A tryptophan lies on one of the strands that form this binding site, in a bacterial enzyme called TDP-4-oxo-6-deoxy-alpha-D-glucose-3,4-oxoisomerase. Our binder is a miniprotein of 81 residues. Every structure and outcome here comes from computation, and no affinity has been measured.

The target: MTKIINLPKITDPRGNLTFLQYPNQIPFEIERTFWTYDVPGGEIRGGHAYHKQEEIIIALSGSFDVVITNLDGSVEKYSLNRSYYGLYLPAKTWRHIENFSTNSLALHISSDAFSKDDYIRDFEYLKKLSNE

The starting binder: VNEGSLDMPKGPHILVIAIINNGPPTEEGRRRVVVEFAEEVLRKYLADDPVLELDSVEAFLLQPLPDRSIFPAPAPLRKKR

The two are predicted to dock like this:
């Protein structure tokens, strides 16, 4: 479910280019992007899941850790530090981001427009939904 | 906290992430280089792909160093001029 997606990387004297589109590189059509940068040291971002939104998370600059909390309480950690690796998160995946480096830039590529009602902000509620 | 977002126009999208080495000193010049680079690459690697529509390409311009100014602006390729 959650997995690293290798994205095309094209190298040229001008620089490097990575691209992605549905369905060739990612499993959903892009409806929104959002990003966070200059996160103060020691701060955490995220700490929620989505009802239906899927996303790709990419480290455009610097590095950070995406931490997946499974329903049984076990934890998976993905360290992102390359712009050509995307972390795919399906819907109903509880996650937060920590350990931001100086100069880090986290890009989120989303399947849906912003919706406050799509957020799951209570981990116990997420567990309840999965038992139904 | 520094955050930004972009809702995409309707239609298919190719998202492009470019890191430009030794680019022009101005933002406008760097953006032009990104557009040219992206157009060239997409035509070459996606030639004859009927899904490839260059009407709406979103691009992020990254400066490797020393300037980390990030400009996740839409960079429509030549078909939208």
């Amino acid at each position: 479910m959650t997995k690293i997606i290798n994205l095309p990387k094209i190298t040229d004297p001008r620089g490097n280019l990575t691209f992605l589109q549905y369905p060739n590189q990612i499993p959903f059509e892009i409806e929104r992007t959002f990003w966070t940068y200059d996160v103060p040291g020691g701060e955490i971002r995220g700490g929620h899941a989505y009802h239906k939104q899927e996303e790709i998370i990419i480290a455009l600059s610097g590095s950070f850790d995406v931490v997946i909390t499974n329903l049984d309480g076990s934890v998976e950690k993905y360290s992102l530090n390359r712009s050509y690796y995307g972390l795919y998160l399906p819907a109903k995946t509880w996650r937060h981001i920590e350990n931001f480096s100086t100069n880090s830039l986290a890009l989120h590529i989303s399947s849906d427009a912003f919706s406050k009602d799509d957020y799951i902000r209570d981990f116990e509620y997420l567990k309840k939904l999965s038992n139904e | 906290v520094n955050e930004g977002s972009l809702d995409m126009p309707k239609g298919p999208h190719i998202l492009v992430i470019a890191i430009i080495n030794n680019g022009p000193p101005t933002e406008e010049g760097r953006r032009r280089v990104v557009v040219e680079f992206a157009e060239e690459v997409l035509r070459k690697y996606l030639a004859d792909d009927p899904v490839l529509e260059l009407d709406s390409v979103e691009a992020f311009l990254l400066q490797p160093l020393p300037d980390r100014s990030i400009f996740p602006a839409p960079a429509p390729l030549r078909k939208k001029r």

That tryptophan is the target's Trp35. The binder's first strand makes backbone hydrogen bonds alongside it, its second strand pairs with target residues 16 to 20, and its helix covers the target's Ile10, Leu17 and Phe19. Each trial makes one or two swaps in the reference, the best binder so far, beginning with this one.

## Trial 1: Glu3

If I put valine in place of the binder's Glu3, does predicted binding go down? No, it holds about steady. In the first strand, glutamate rests against the target's Thr36, while valine only grazes Trp35, Thr36 and Tyr37. That packing seems dispensable, and the reference stays.

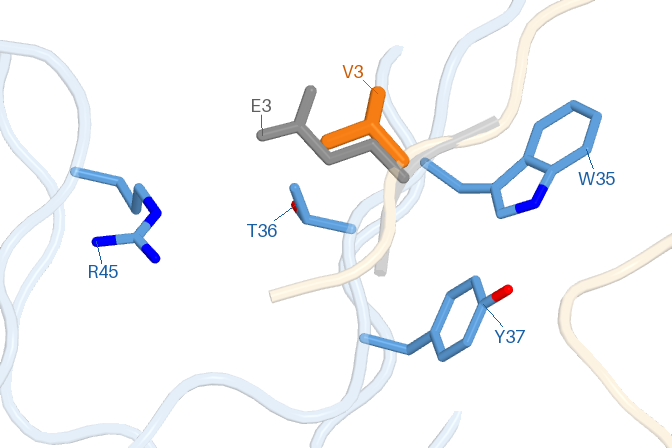
Valine in place of Glu3 near the target's Trp35, Thr36, Tyr37 and Arg45, with the old side chain gray, the new one orange and target residues blue. Each close-up shows one of several predicted models, with close polar atoms joined by dashes; some don't hold up in repeat predictions, and the text doesn't count them.

## Trial 2: Arg68

Would tyrosine in place of Arg68 hurt how this binder sticks? No, the prediction shows little effect. This strand position gives up a salt bridge to the target's Asp38 and contact with Asn103, and leans on the target's Ser61 and Leu105 instead. One set of contacts may offset the other. We keep arginine.

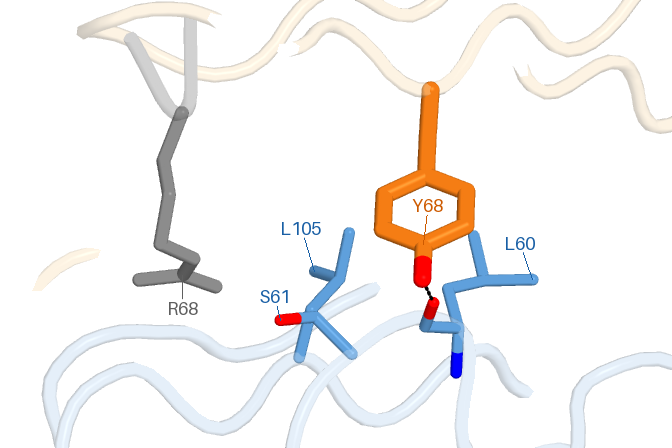
Tyrosine in place of Arg68 by the target's Leu60, Ser61 and Leu105, with the old binder laid onto the new pose.

## Trial 3: Phe37 and Leu42

Do tyrosine in place of Phe37 and phenylalanine in place of Leu42 push affinity up or down? Down, by prediction. Both sit in the helix. The tyrosine still covers the target's Asp12, Arg14, Gly15 and Leu17 and hydrogen-bonds to Gly15's backbone, but loses Asn16. Position 42 stays against the target's Phe19. Extra bulk may fit poorly, though we cannot say at which position.

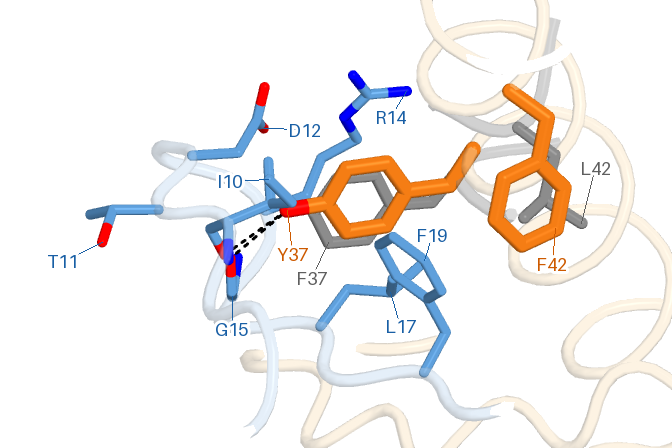
Tyrosine in place of Phe37 and phenylalanine in place of Leu42, near the target's Asp12, Arg14, Gly15, Leu17 and Phe19.

## Trial 4: Val16

If I introduce proline in place of Val16, does predicted binding drop? Yes, steeply. Valine touches the target's Leu17 from the middle of the second strand, whereas the variant cannot be placed with confidence. Proline lacks a backbone NH and restricts the chain's shape, so it probably disrupts the strand.

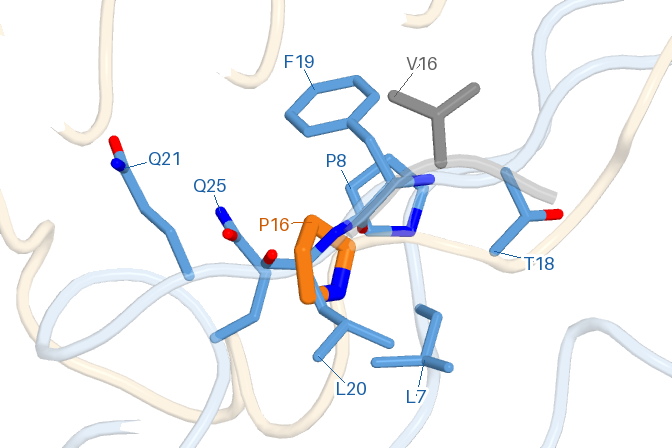
Proline in place of Val16, laid onto the earlier pose near the target's Thr18, Phe19 and Leu20.

## Trial 5: His13

Would phenylalanine in place of His13 hurt? No, it should actually help a great deal. Histidine, in the second strand, only brushes the target's Leu20, Gln21 and Ile30. Phenylalanine settles onto Ile30, and a nonpolar ring plausibly suits that greasy side chain better. The binder's Leu15 also reaches the target's Ile30, and its Ile14 reaches Phe19, although a few contacts elsewhere lapse. This becomes the reference.

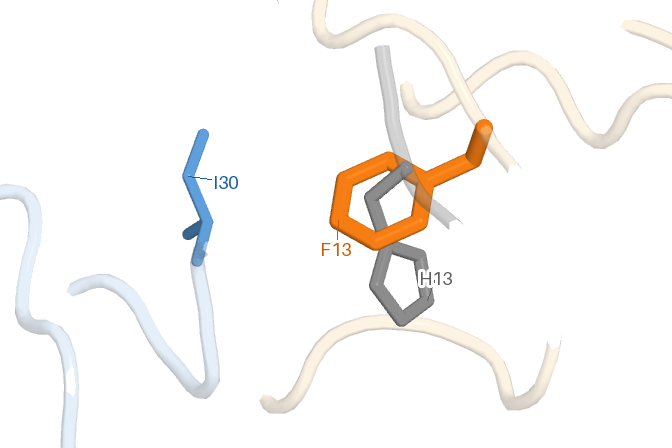
Phenylalanine in place of His13, with the target's Ile30.

## Trial 6: Asn2

Which way does lysine in place of Asn2 move affinity? Far down, in the prediction. This loop position keeps its backbone hydrogen bond and packing with the target's Tyr37, and lysine even adds a salt bridge to the target's Asp38. The contacts do not explain the loss.

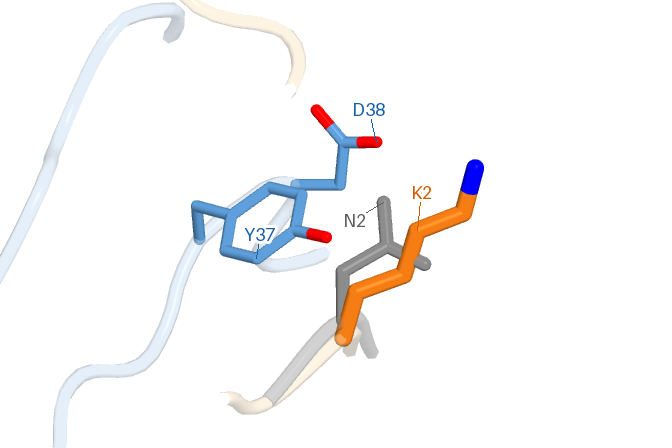
Lysine in place of Asn2, beside the target's Tyr37 and Asp38.

## Trial 7: Leu62

With phenylalanine in place of Leu62, does predicted binding go down? Yes, sharply. From this strand position, both side chains lie against the target's Trp35 and Leu105, while the binder's Ile17 loses its packing on the target's Thr18. Perhaps leucine's particular shape matters, but that is an inference.

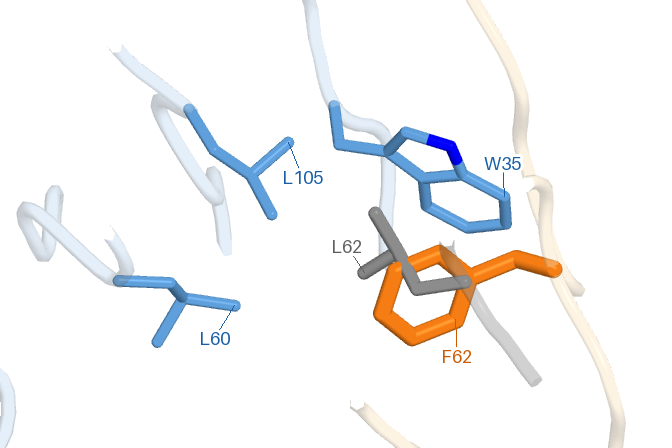
Phenylalanine in place of Leu62, among the target's Trp35, Leu60 and Leu105.

## Trial 8: Met8 and Gly29

Would leucine in place of Met8, with alanine in place of Gly29, hurt? Yes, they are predicted to hurt badly. Methionine, in a loop, touches the target's Ile30 and Glu31 and bonds to Glu31's backbone. Leucine touches Ile30, Arg32 and Thr33 but loses that bond, and the binder's Leu6 loses one to the target's Thr33. Helix position 29 has no lasting target contact either way. Looser backbone pairing is a plausible cause, though neither swap is tested alone.

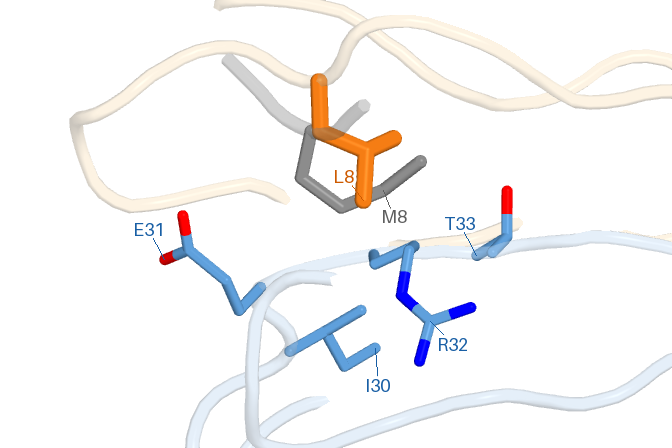
Leucine in place of Met8, near the target's Ile30, Glu31, Arg32 and Thr33.

## Trial 9: Asn2

What would you say about aspartate in place of Asn2, up or down? Neither, the prediction suggests. Aspartate preserves the backbone bond and packing with the target's Tyr37, despite bringing its negative charge near the target's Asp38. Set beside lysine, this hints that a short side chain matters more here than complementary charge. The reference keeps asparagine.

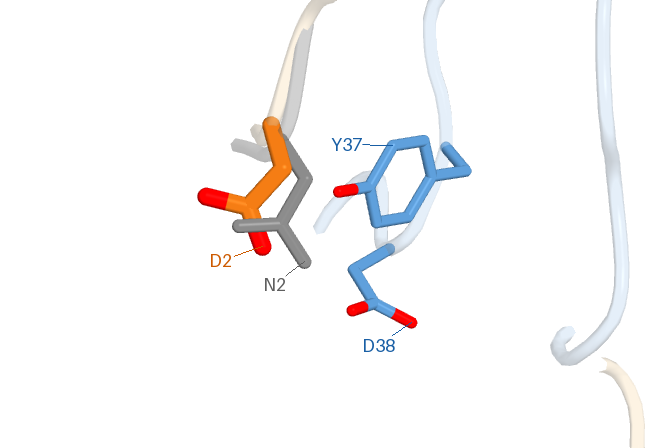
Aspartate in place of Asn2, beside the target's Tyr37 and Asp38.

## Trial 10: Asn21 and Tyr45

If I put glutamate in place of Asn21 and glutamine in place of Tyr45, does predicted binding fall? Yes, it does. Position 21, in the second strand, loses its backbone hydrogen bond to the target's Arg14. On the helix, glutamine still meets the target's Phe19 but lacks tyrosine's hydrogen bonds to Asn24 and Gln25. Either loss could be responsible.

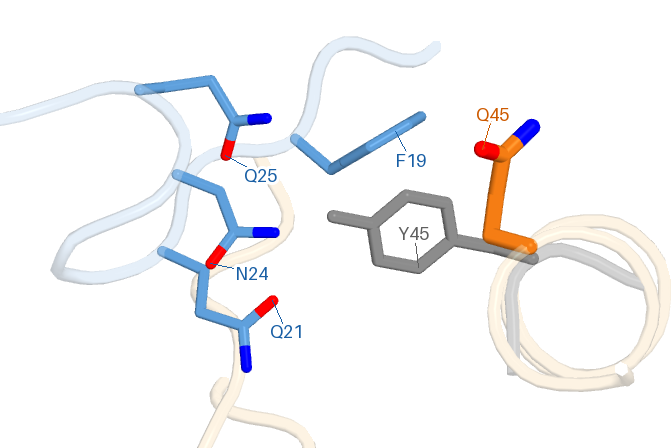
Glutamine in place of Tyr45, near the target's Phe19, Gln21, Asn24 and Gln25.

## Trial 11: Ile20 and Gln63

Would glutamine in place of Ile20 and aspartate in place of Gln63 weaken the hold? Yes, greatly, by prediction. Both are strand positions. Residue 20 only skims the target's Arg14 before and after, while the shorter aspartate loses Gln63's contact with the target's Tyr37. The helix also loses some packing on the target's Ile10 and Arg14. We cannot divide the blame.

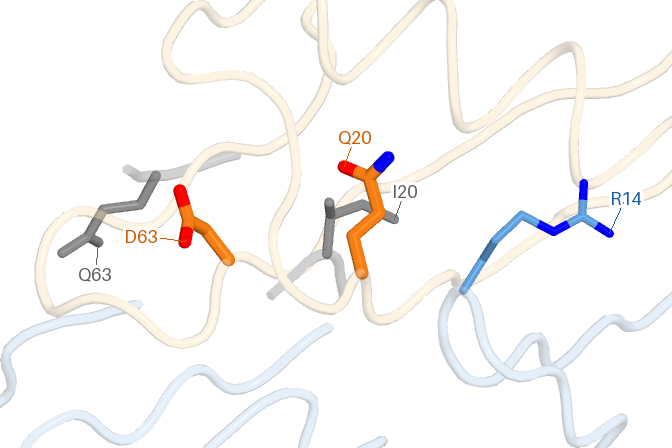
Aspartate in place of Gln63 and glutamine in place of Ile20, with the target's Arg14 and the old binder laid onto the new pose.

## Trial 12: Val1 and Leu65

Do alanine in place of Val1 and methionine in place of Leu65 raise or lower affinity? They are predicted to lower it greatly. At the chain's tip, valine grazes the target's Arg45, and alanine grazes Arg45 and Tyr37. Strand position 65 loses a faint touch on the target's Ser61. These small changes explain little, although the binder's Leu6 and Ile17 also lose contacts.

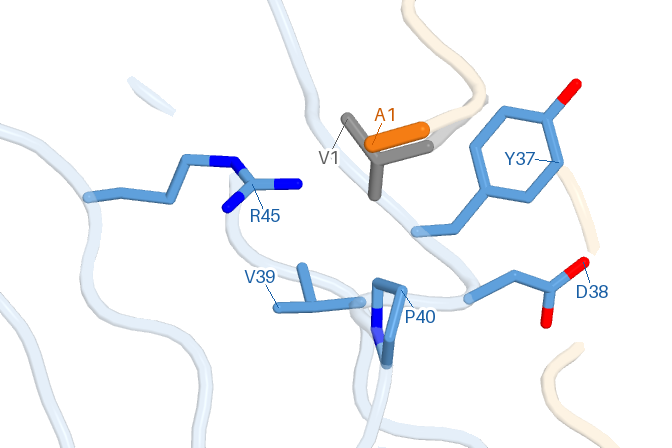
Alanine in place of Val1, near the target's Tyr37 and Arg45.

## Trial 13: Phe37 and Ala38

With isoleucine in place of Phe37 and proline in place of Ala38, does predicted binding go down? Yes, a long way, and no reliable pose emerges. The phenylalanine spans the target's Ile10, Asp12, Arg14, Asn16 and Leu17, while alanine just reaches Leu17. Removing the broad ring could be costly, and so could putting proline inside a helix.

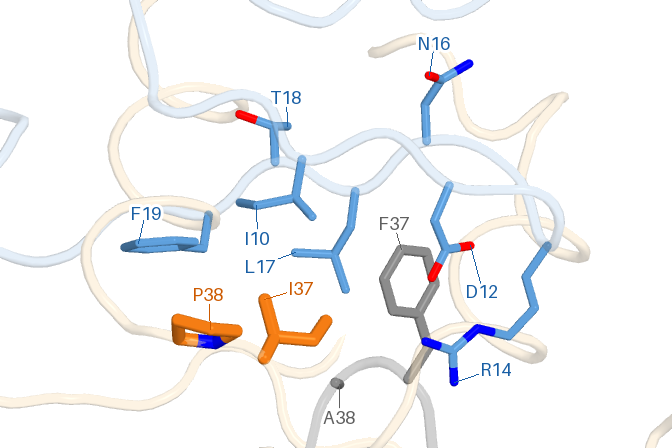
Isoleucine in place of Phe37 and proline in place of Ala38, laid onto the earlier pose near the target's Ile10, Asp12, Arg14 and Leu17.

## Trial 14: Asp7 and Leu62

Would glutamate in place of Asp7 and tryptophan in place of Leu62 hurt? Yes, they are expected to. In the first strand, aspartate scarcely meets the target's Glu31 and Arg32, whereas the longer glutamate brings its charge close to Glu31. Tryptophan keeps the target's Trp35 and Leu105 and adds Leu60 and Leu107. Repulsion or an awkward fit may outweigh that wider contact.

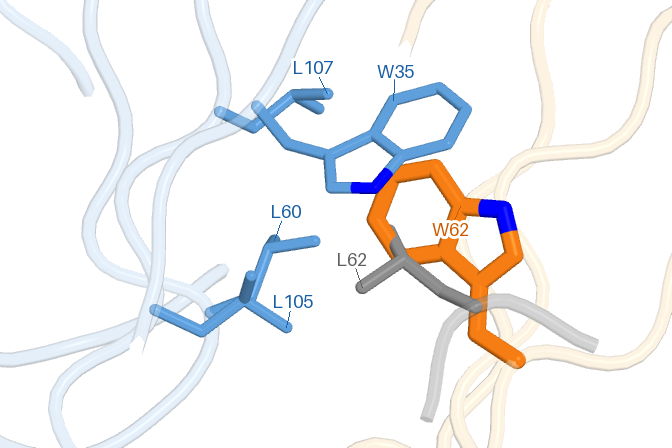
Tryptophan in place of Leu62, among the target's Trp35, Leu60, Leu105 and Leu107.

## Trial 15: Asn21 and Leu42

Up or down for valine in place of Asn21 with phenylalanine in place of Leu42? Far down, by prediction, with no trustworthy pose. In the reference, Asn21 bonds to the backbone of the target's Arg14, and Leu42 rests on the target's Phe19. Both positions have figured in earlier losing pairs, so either could be at fault.

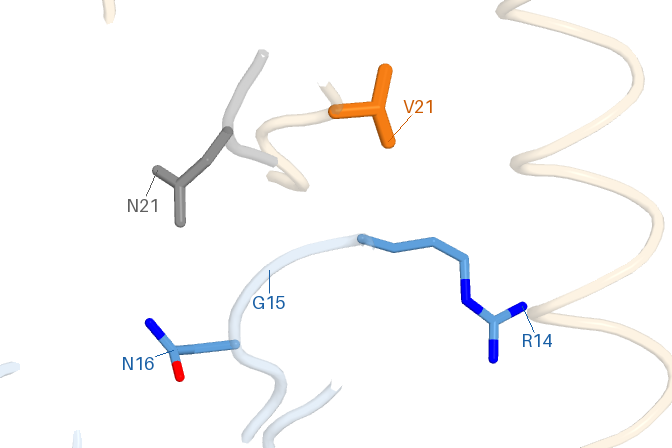
Valine in place of Asn21, laid onto the earlier pose by the target's Arg14, Gly15 and Asn16.

## Trial 16: Ile17 and Gly23

If I introduce valine in place of Ile17 and lysine in place of Gly23, does predicted binding go down? No, it goes up. In the second strand, valine keeps the backbone bond to the target's Thr18 and contact with Leu60, but no longer packs against Thr18 or Leu107. Loop position 23 makes no lasting target contact, yet nearby Asn21 gains a hydrogen bond to the backbone of the target's Pro13. The strand may sit more comfortably, but the credit belongs to the pair. Both swaps enter the reference.

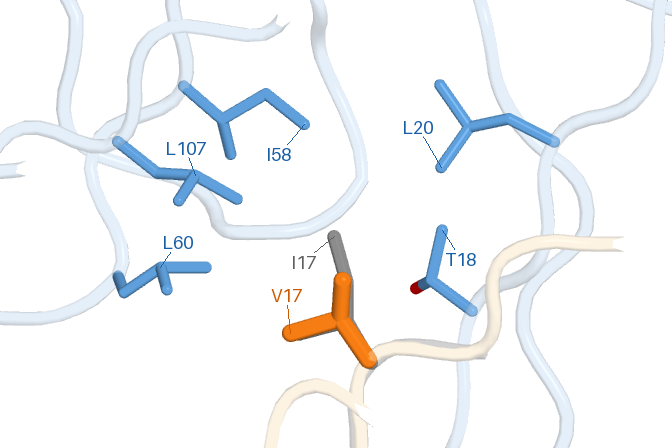
Valine in place of Ile17, near the target's Thr18, Leu20, Leu60 and Leu107.

## Trial 17: Ile19 and Leu62

Would histidine in place of Ile19 and isoleucine in place of Leu62 hurt? Yes, the predicted loss is large. Histidine keeps the second strand's backbone bond to the target's Asn16 and adds hydrogen bonds to Ser83 and Leu60's backbone. Isoleucine still touches the target's Trp35 and Leu105. Elsewhere, the binder's Tyr45 and Arg68 lose bonds to the target's Gln25 and Ser61, respectively. The new bonds may not repay burying a polar ring, or position 62 may again favor leucine's shape.

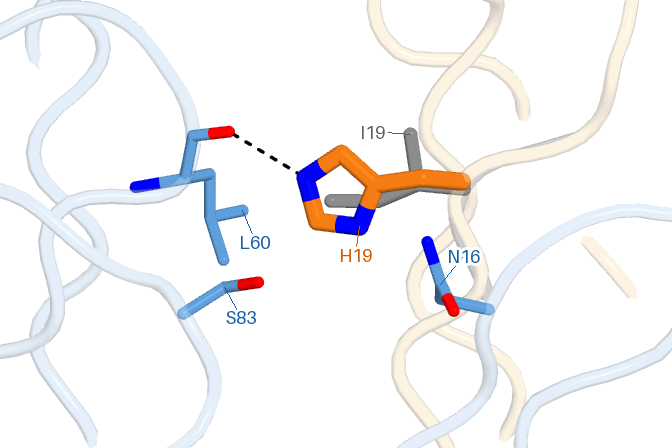
Histidine in place of Ile19, near the target's Asn16, Leu60 and Ser83.

## Trial 18: Asn21

Does tyrosine in place of Asn21 push affinity up or down? Steeply down in the prediction, which finds no convincing pose. Asparagine hydrogen-bonds to the backbone of the target's Pro13 and Arg14. Its small polar amide probably suits that loop in a way that tyrosine, and perhaps glutamate and valine, cannot match.

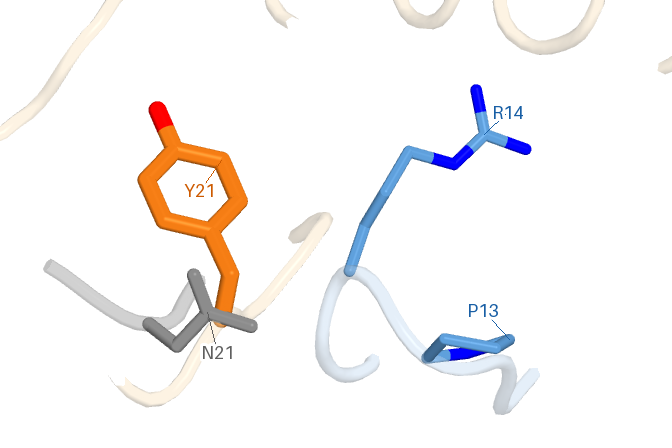
Tyrosine in place of Asn21, laid onto the earlier pose by the target's Pro13 and Arg14.

## What the target wants

The best design is the reference from trial 16, carrying Phe13, Val17 and Lys23. It is predicted to bind far better than the start, with a confidently modelled interface.

Its sequence: VNEGSLDMPKGPFILVVAIINNKPPTEEGRRRVVVEFAEEVLRKYLADDPVLELDSVEAFLLQPLPDRSIFPAPAPLRKKR

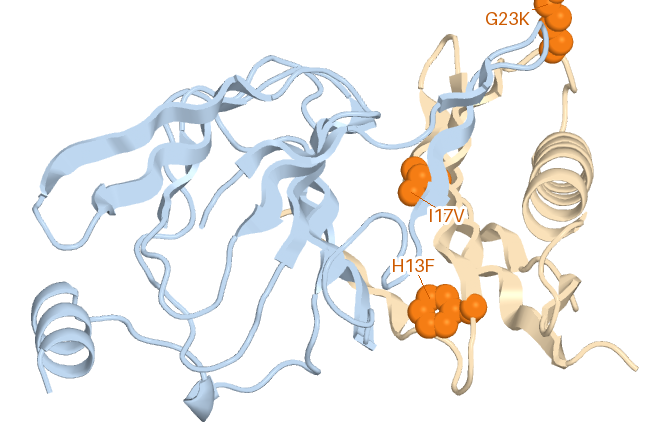
The whole final complex, with the target pale blue, the binder pale orange and the side chains that differ from the start as orange spheres.

The predictions favor a binder that pairs backbones along two stretches. Binder positions 2, 4, 6 and 8 follow the target from Tyr37 to Glu31, and positions 15, 17, 19 and 21 follow it from Leu20 to Arg14.

Among side chains, they favor phenylalanine at 13 against the target's Ile30, leucine at 62 against its Trp35 and Leu105, asparagine at 21 beside its Pro13 and Arg14, and a short residue at 2. Valine at 17 and lysine at 23 are supported as a pair. The binder's Met8 and the helix face of Phe37, Leu42 and Tyr45 look worth keeping, though the evidence comes from paired swaps. Positions 3 and 68 each tolerate the alternative tried.

The predictions argue against proline in the second strand, lysine at 2, and aromatic rings at 21 or 62. They also counsel against trusting an added salt bridge, hydrogen bond or wider contact by itself, since each appears here in a design with weaker predicted binding.